Scientist: The starting design is a 74-residue minibinder against a barstar (barnase inhibitor) domain-containing protein from Thermomonosporaceae.

The target sequence is MIEELLTGRRKPGVHSWAADRREAARGVTEAERAGWRVFWLDGAGVRDKRTLLTRCAEEFALPSYFGHNWDALQDSLRDLSWTPANCGYLVVYDHWGELADADPAAHRTLVDVFETAVAHWRDTATPMAVLLLSPAEPGAGDL

The binder starts as PPEASPAEVEEALWALARALRAMRILEGDPEEYLEDYERQKARFLEVARRAGGRVRLEGLPAFVRREVRALLRR

Structure prediction before any mutation:
């Protein structure tokens, strides 16, 4: 997944990603070494809109004037001037299922926000990819 | 000793930030990542000392900023 994005064999977009913890950690480190700015959005314990927006402020390093609403999040993801990238932006959304289960409307809105941000960056020198991380089956083939 | 450049400080800071994120992703069970983290921490503290403790934390996640501030208090 990440290697394909880095070499251009996969187009930037919102993608599902099945990986174990070691693979995920290696992949994001590799992306940063290649010049991508990585954001790790930890969805653990995030079960409503309010908690999600707070976690986004923390994980995307949003400025103190962030308004804690969907429009403000969308504007922030179109900007990112406070943390510029050389080659692209990579968002990894871990434990995304908790919000999807508890507040499906907020999850749908968040995905729409990500798709809009991806579209904004697509034709720039710094495209954006968003990976929805799901567990791989650790240890089944890893002996 | 010569003062560290802003670029040198930024490089050391982001190397430490990457090491902290890797340890967070692996949930604290990465002996191989602990050695890298300790190396990046030592390098960062040396560079920060040569910069007189002047480090810009803009653009870093909250958990990284908190950890770096704690390190600089020592």
């Amino acid at each position: 997944m990440i290697e394909e994005l880095l070499t251009g064999r996969r187009k930037p977009g919102v993608h599902s990603w099945a990986a174990d913890r070691r693979e995920a950690a290696r992949g994001v480190t590799e992306a940063e070494r290649a010049g991508w700015r990585v954001f790790w959005l930890d969805g653990a314990g995030v079960r409503d809109k309010r908690t999600l927006l707070t976690r986004c402020a923390e994980e995307f390093a949003l400025p103190s004037y962030f308004g804690h609403n969907w429009d403000a999040l969308q504007d922030s993801l179109r900007d990112l001037s406070w943390t510029p990238a050389n080659c692209g932006y990579l968002v990894v959304y871990d434990h995304w299922g908790e919000l999807a289960d508890a507040d499906p409307a907020a999850h749908r809105t968040l995905v729409d926000v990500f798709e809009t941000a991806v579209a904004h960056w697509r034709d720039t020198a710094t495209p954006m990819a968003v990976l929805l991380l799901s567990p791989a089956e650790p240890g089944a083939g890893d002996l | 000793p010569p003062e560290a450049s802003p670029a040198e400080v930024e490089e050391a800071l982001w190397a430490l930030a990457r090491a902290l994120r890797a340890m967070r992703i692996l949930e604290g069970d990465p002996e191989e990542y602990l050695e890298d983290y300790e190396r990046q921490k030592a390098r960062f503290l040396e560079v920060a000392r040569r910069a007189g403790g002047r480090v810009r934390l803009e653009g870093l996640p909250a958990f990284v900023r908190r950890e770096v501030r704690a390190l600089l208090r020592r």

How does it sit on the target?

Colleague: The structures, like every change in binding, are computed rather than measured. The binder's first helix makes most of the contacts. Its Trp14 rests on target Arg37, and its Arg18 on target Glu32. Binder Arg21 forms a salt bridge with that glutamate and lies against target Val38, while binder Arg24 pairs with target Asp42 and Glu59. Binder Ile25 and Leu26 cover a patch made of target Arg21, Arg22, Ala25 and Trp40.

From the second helix, binder Glu32 pairs with target Arg22. From the third, binder Ala62 makes a backbone-to-backbone hydrogen bond with target Glu58.

Scientist: What does Glu10Arg do in the binder's first helix?

Colleague: It gives a predicted gain, and this variant becomes the reference, the design that further mutations build on and are compared with. Neither side chain holds a steady contact with the target, so direct contacts don't explain the result.

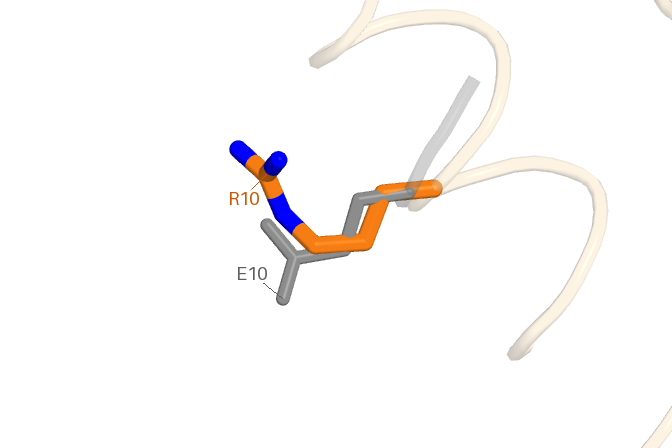
Glu10Arg has the old side chain in gray and the new in orange, with no target residue, otherwise blue, close enough to draw. Here and below, any dashes link polar atoms that lie close in one sampled model; the text follows the consensus of the predictions, so the two can differ.

Scientist: And binder Arg21Phe?

Colleague: The predicted loss is large. In the reference, the arginine pairs with target Glu32 and lies against Val38 and Trp40. Phenylalanine cannot form that salt bridge, which may contribute, but the variant cannot be placed on the target with confidence.

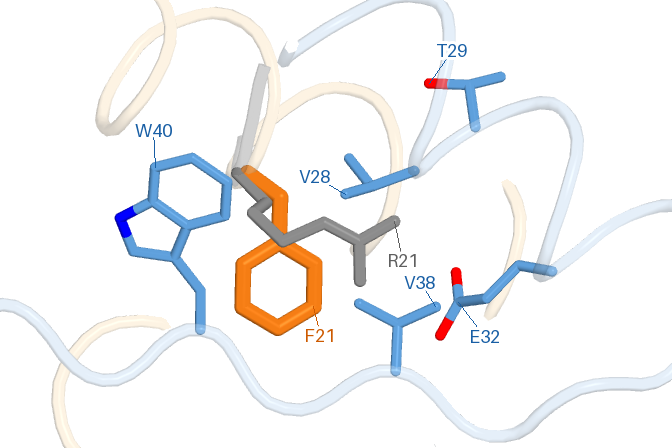
Arg21Phe is laid onto the reference pose, beside target Val28, Thr29, Glu32, Val38 and Trp40.

Scientist: A turn along the same helix, how does Arg24Tyr fare?

Colleague: It is predicted to destabilize the complex greatly. Tyrosine replaces the flexible, charged partner of target Glu59 with a neutral ring. No reliable binding arrangement emerges, so the effects of charge and shape can't be separated.

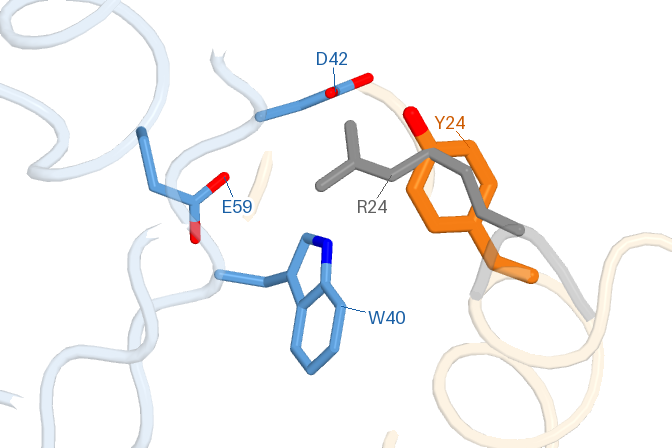
Arg24Tyr is shown with target Trp40, Asp42 and Glu59.

Scientist: What about Pro61His, in the loop before the binder's third helix?

Colleague: That brings a large predicted loss. The proline only grazes target Glu58, Glu59 and Ala61, and the variant's placement is uncertain. Proline restricts the backbone, so it may hold neighboring binder Ala62 in position for its hydrogen bond. Histidine may also be too bulky here.

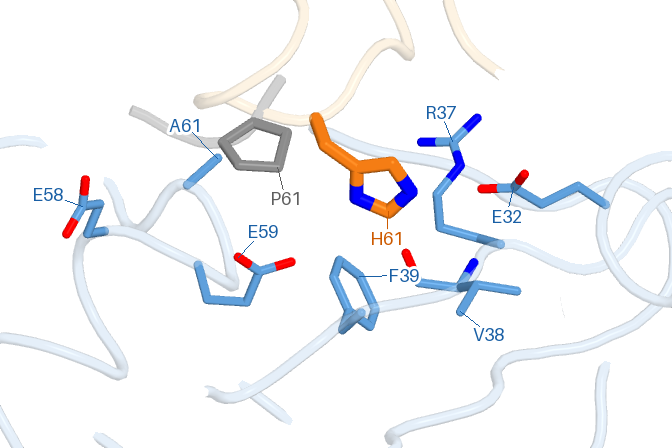
Pro61His appears with target Glu32, Arg37, Val38, Phe39, Glu58, Glu59 and Ala61.

Scientist: What happens with Glu32Arg in the binder's second helix?

Colleague: It is predicted to destabilize the complex. The salt bridge to target Arg22 disappears, and the new arginine finds no steady partner, plausibly because target Arg22 and Arg26 repel it. Elsewhere, binder Glu27 gains a salt bridge with target Arg21 but comes close to the like charge of target Asp94.

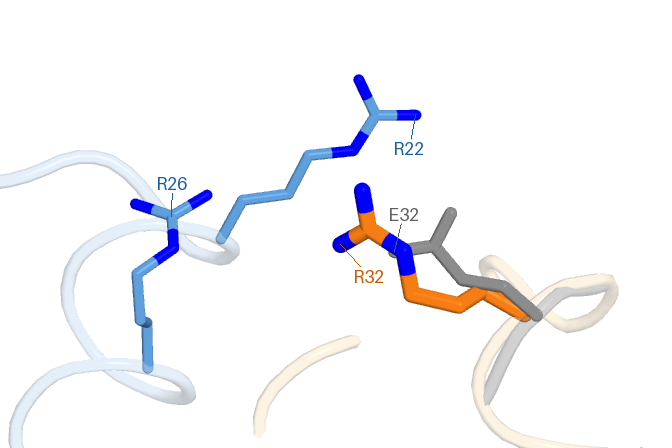
Binder Glu32Arg is drawn with target Arg22 and Arg26.

Scientist: How about binder Arg24Asp?

Colleague: A large loss is predicted. Where arginine pairs with target Glu59, aspartate would bring a negative charge toward an acidic surface. Repulsion could add to the cost of removing arginine, though there is no dependable model of this complex to show it.

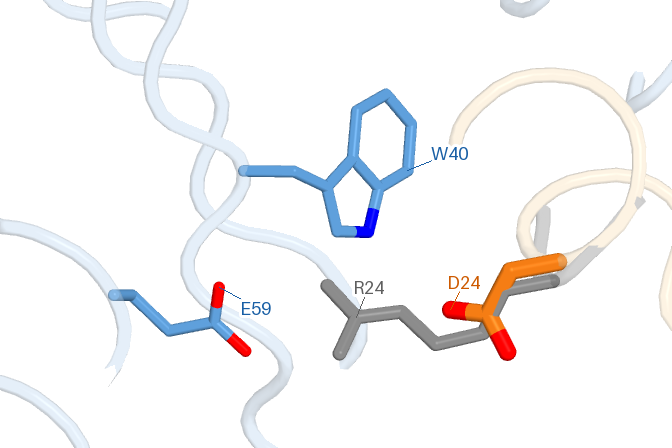
Arg24Asp is shown with target Trp40 and Glu59.

Scientist: And Leu26Ala, at the end of the binder's first helix?

Colleague: This mutation is predicted to destabilize the complex severely. Leucine lies across target Arg21, Arg22 and Ala25, whereas alanine just reaches that Arg21. Arginine stems offer nonpolar surface, which leucine probably covers much better. Binder Arg21 also leaves target Trp40, and new contacts elsewhere, including a salt bridge from binder Arg24 to target Asp42, don't compensate.

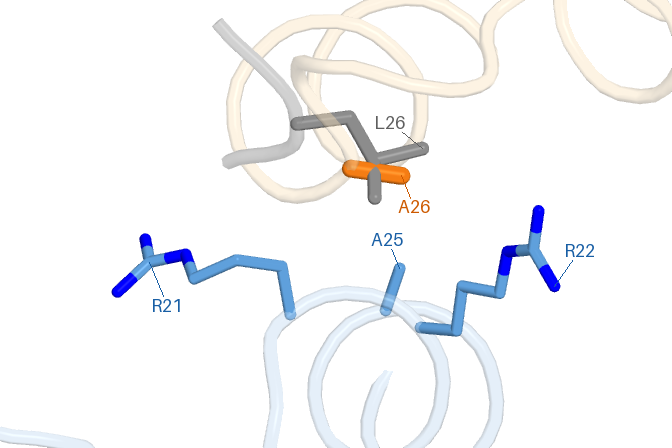
Leu26Ala appears beside target Arg21, Arg22 and Ala25.

Scientist: What does binder Trp14Leu do?

Colleague: The result is a predicted loss. Tryptophan rests on target Arg37, while leucine makes no lasting contact, suggesting that a broad aromatic face suits that arginine. Binder Arg24 picks up a salt bridge to target Asp42, but binder Arg21 loses touch with target Trp40.

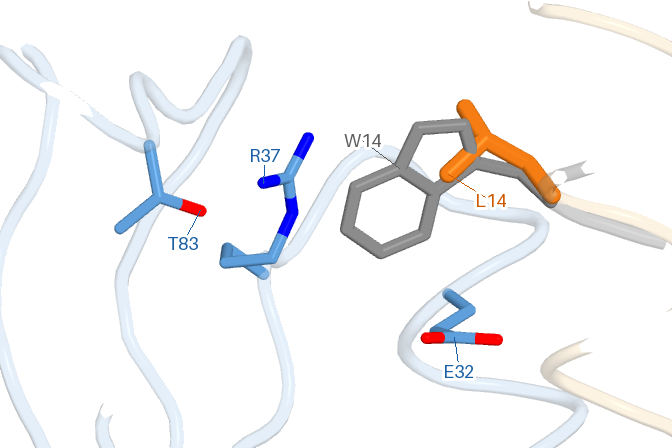
Trp14Leu is drawn with target Glu32, Arg37 and Thr83.

Scientist: How does binder Leu26Asp compare with the reference?

Colleague: It shows a large predicted loss. The variant has no trustworthy docked position. Like alanine, the short, charged aspartate presumably lacks the nonpolar bulk that leucine spreads over target Arg21, Arg22 and Ala25, even though its charge complements the arginines.

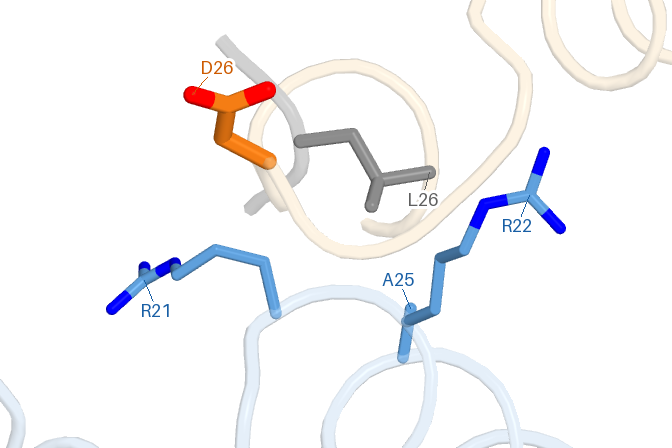
Leu26Asp is laid onto the reference pose, with target Arg21, Arg22 and Ala25.

Scientist: Next door on the binder, what about Ile25Phe?

Colleague: It is predicted to destabilize the complex strongly. Isoleucine fits against target Ala25 and Trp40 while its backbone hydrogen-bonds to target Arg21. Phenylalanine is also hydrophobic, but its ring may not fit that space. How this variant would sit is unresolved.

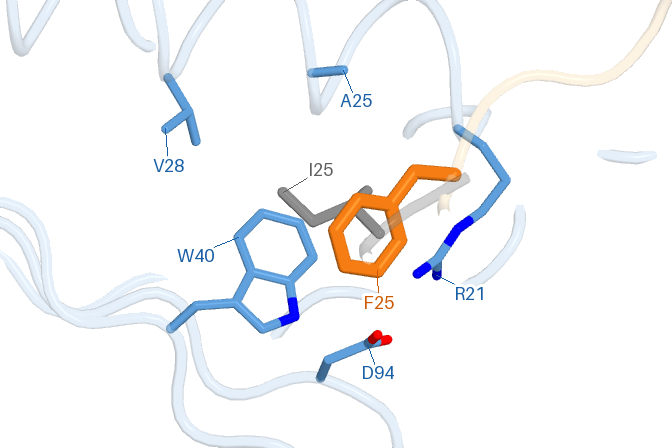
Ile25Phe is shown among target Arg21, Ala25, Val28, Trp40 and Asp94.

Scientist: And Arg18Thr, in the same helix?

Colleague: That is predicted to stabilize the complex, and it joins Glu10Arg in the reference. Arginine lies against target Glu32 without a salt bridge, while threonine contacts both Thr29 and Glu32. Binder Arg21 also gains a hydrogen bond to the backbone of target Val38, so the smaller residue may let the helix settle more snugly.

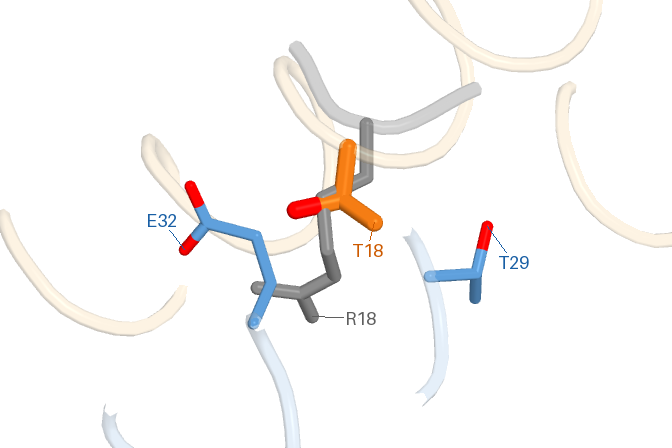
Arg18Thr appears with target Thr29 and Glu32.

Scientist: What comes of binder Glu32Ala?

Colleague: Predicted binding is essentially unchanged, so the reference keeps glutamate. Alanine gives up the salt bridge and only brushes target Arg22. Together with Glu32Arg, this suggests that avoiding a positive charge here matters more than keeping the pair.

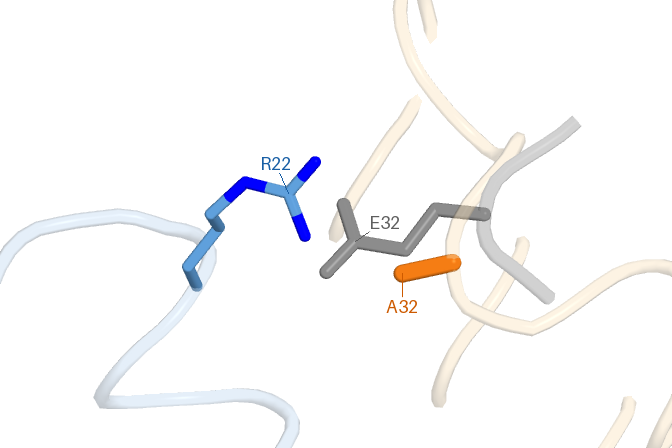
Binder Glu32Ala is drawn beside target Arg22.

Scientist: How does Ala19Val fare in the binder's first helix?

Colleague: It yields a predicted gain and is carried into the reference. Alanine has no steady target contact, and valine lightly touches target Arg33. A little more nonpolar surface may help, but so faint a contact explains the gain only weakly.

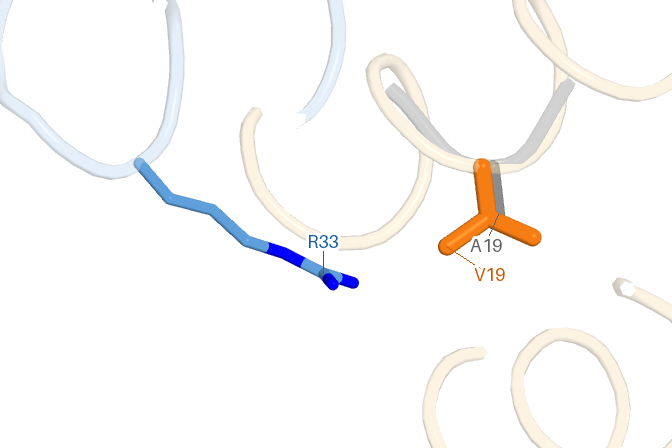
Ala19Val is shown with target Arg33.

Scientist: What about Leu60Tyr, in the binder's loop before the third helix?

Colleague: A loss is predicted. Leucine just skims target Ala61, whereas tyrosine lies against target Arg37. Binder Trp14 and Thr18 also gain hydrogen bonds to target Glu32, the tryptophan to its backbone. These added contacts don't account for the outcome.

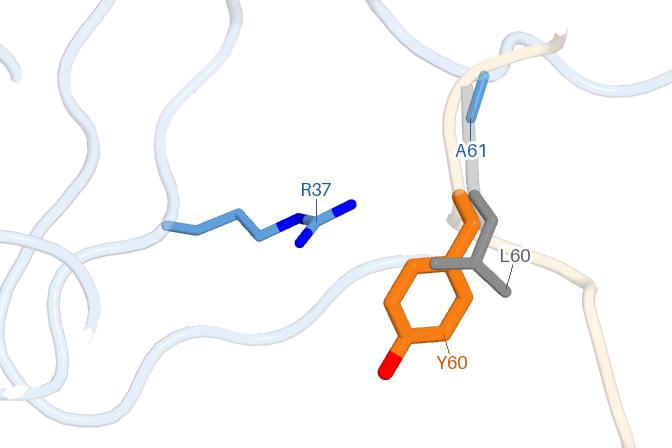
Leu60Tyr appears with target Arg37 and Ala61.

Scientist: And binder Ile25Arg?

Colleague: Here the predicted loss is large. Arginine keeps the backbone hydrogen bond and the contacts with target Ala25 and Trp40. It also reaches target Val28, hydrogen-bonds to Thr29 and pairs with Glu32. However, binder Arg21 loses its packing against target Val38 and Trp40 and nears the like-charged target Arg37, while binder Thr18 leaves target Thr29. As with phenylalanine, the larger residue may not fit, here apparently displacing its neighbors.

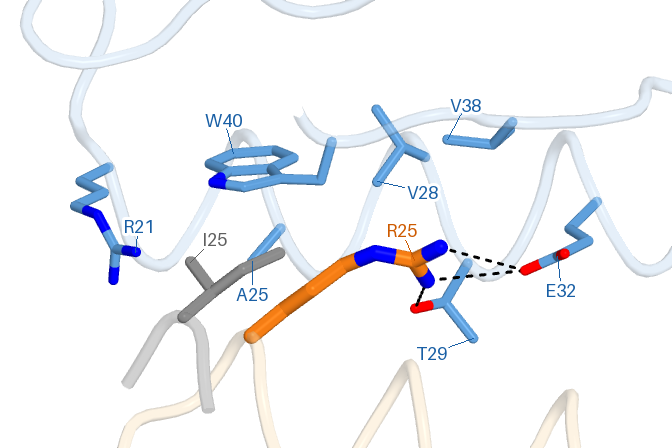
Ile25Arg is drawn among target Arg21, Ala25, Val28, Thr29, Glu32, Val38 and Trp40.

Scientist: What is the effect of binder Arg21Ile?

Colleague: It is predicted to destabilize the complex. Isoleucine still touches target Trp40, but loses the salt bridge to target Glu32 and both the packing and hydrogen bond with Val38. Links from binder Asp36 to target Arg33 and binder Gly59 to target Thr83 also go, despite new packing elsewhere. Both substitutions here suggest that arginine's polar tip matters.

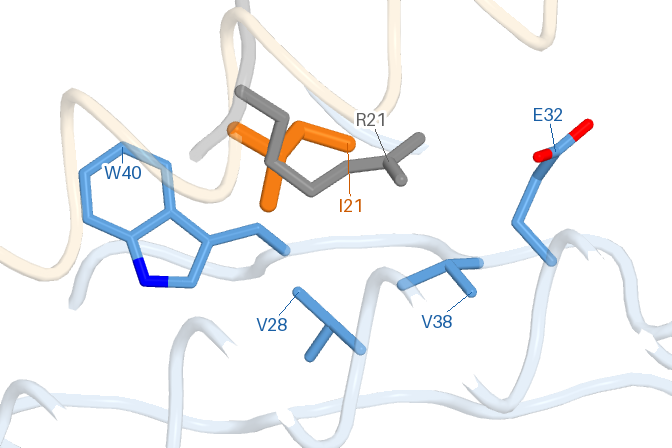
Binder Arg21Ile is shown with target Val28, Glu32, Val38 and Trp40.

Scientist: How about the binder's loop mutation Glu58Arg?

Colleague: The prediction is about level, and glutamate stays. Arginine rests against target Trp82, which glutamate only grazes, but the fuller contact brings no evident benefit.

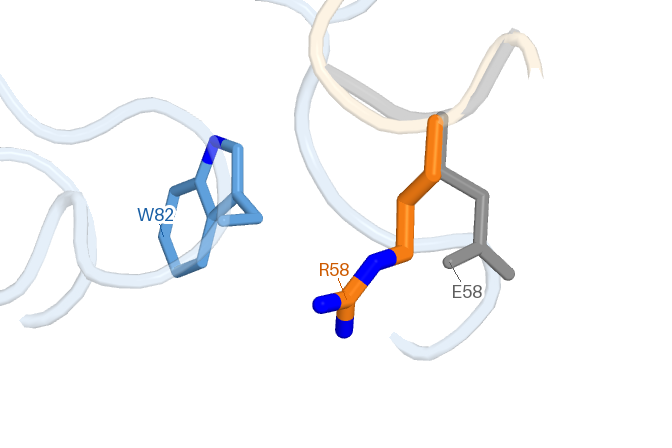
Binder Glu58Arg appears beside target Trp82.

Scientist: What does binder Val19Asp do?

Colleague: It is predicted to be roughly neutral, so valine remains. Aspartate turns a light touch on target Arg33 into a salt bridge, and binder Tyr33 gains contacts with target Arg26 and Thr29. The cost of stripping water from the charges may offset their attraction.

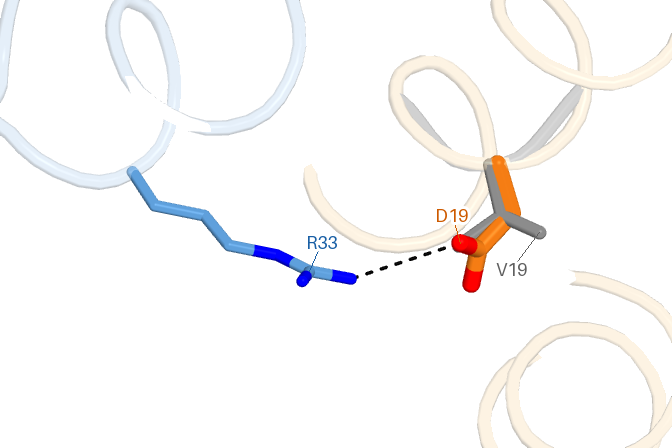
Val19Asp is drawn with target Arg33.

Scientist: And binder Arg24Ser?

Colleague: That gives a predicted loss. In this reference the arginine has no steady target contact, and serine makes none either. However, binder Arg21 switches its salt bridge from target Glu32 to Glu59. Binder Arg24 may help indirectly, balancing the nearby acidic surface so that its neighbor stays in place.

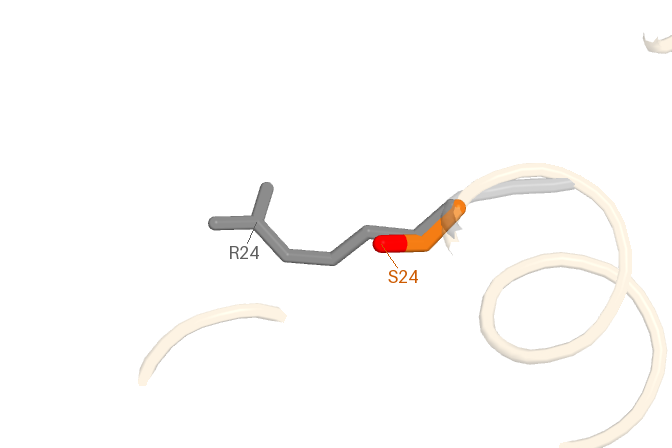
Arg24Ser is shown with no target residue near enough to draw.

Scientist: Which variant is best overall?

Colleague: The one carrying Glu10Arg, Arg18Thr and Ala19Val, with a large predicted gain over the start and a confidently modelled interface.

Its sequence is PPEASPAEVREALWALATVLRAMRILEGDPEEYLEDYERQKARFLEVARRAGGRVRLEGLPAFVRREVRALLRR

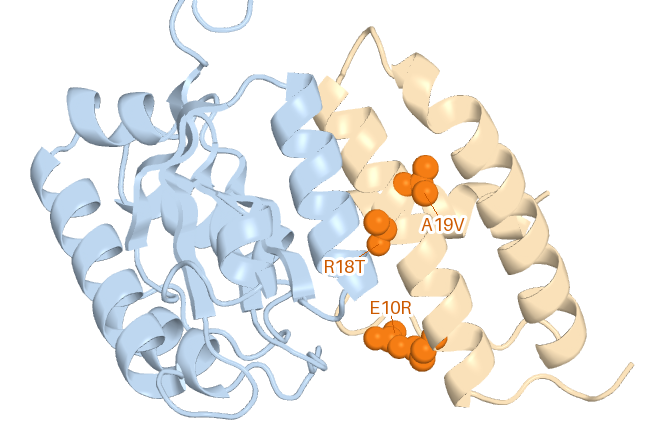
The whole final complex has the target in pale blue and the binder in pale orange, with side chains that differ from the start as orange spheres.

Scientist: So what does this target want from a binder?

Colleague: The predictions favor an interface carried by the binder's first helix. That means an aromatic Trp14 against target Arg37, a compact Thr18 against target Thr29 and Glu32, and an Arg21 that pairs with target Glu32 while lying over Val38 and Trp40. They also favor aliphatic side chains the size of binder Ile25 and Leu26 around target Ala25.

In supporting roles on the binder, they prefer arginine at positions 10 and 24, valine or aspartate at 19, and Leu60 and Pro61 in the loop, between the backbone hydrogen bonds to target Thr83 and Glu58. Binder position 32 tolerates alanine, and 58 tolerates arginine.

They disfavor a hydrophobic replacement at binder position 21, extra bulk at 25, a short or acidic residue at 26, and a positive charge at 32. An added contact does not guarantee a predicted gain, especially when it disturbs those around binder Arg21.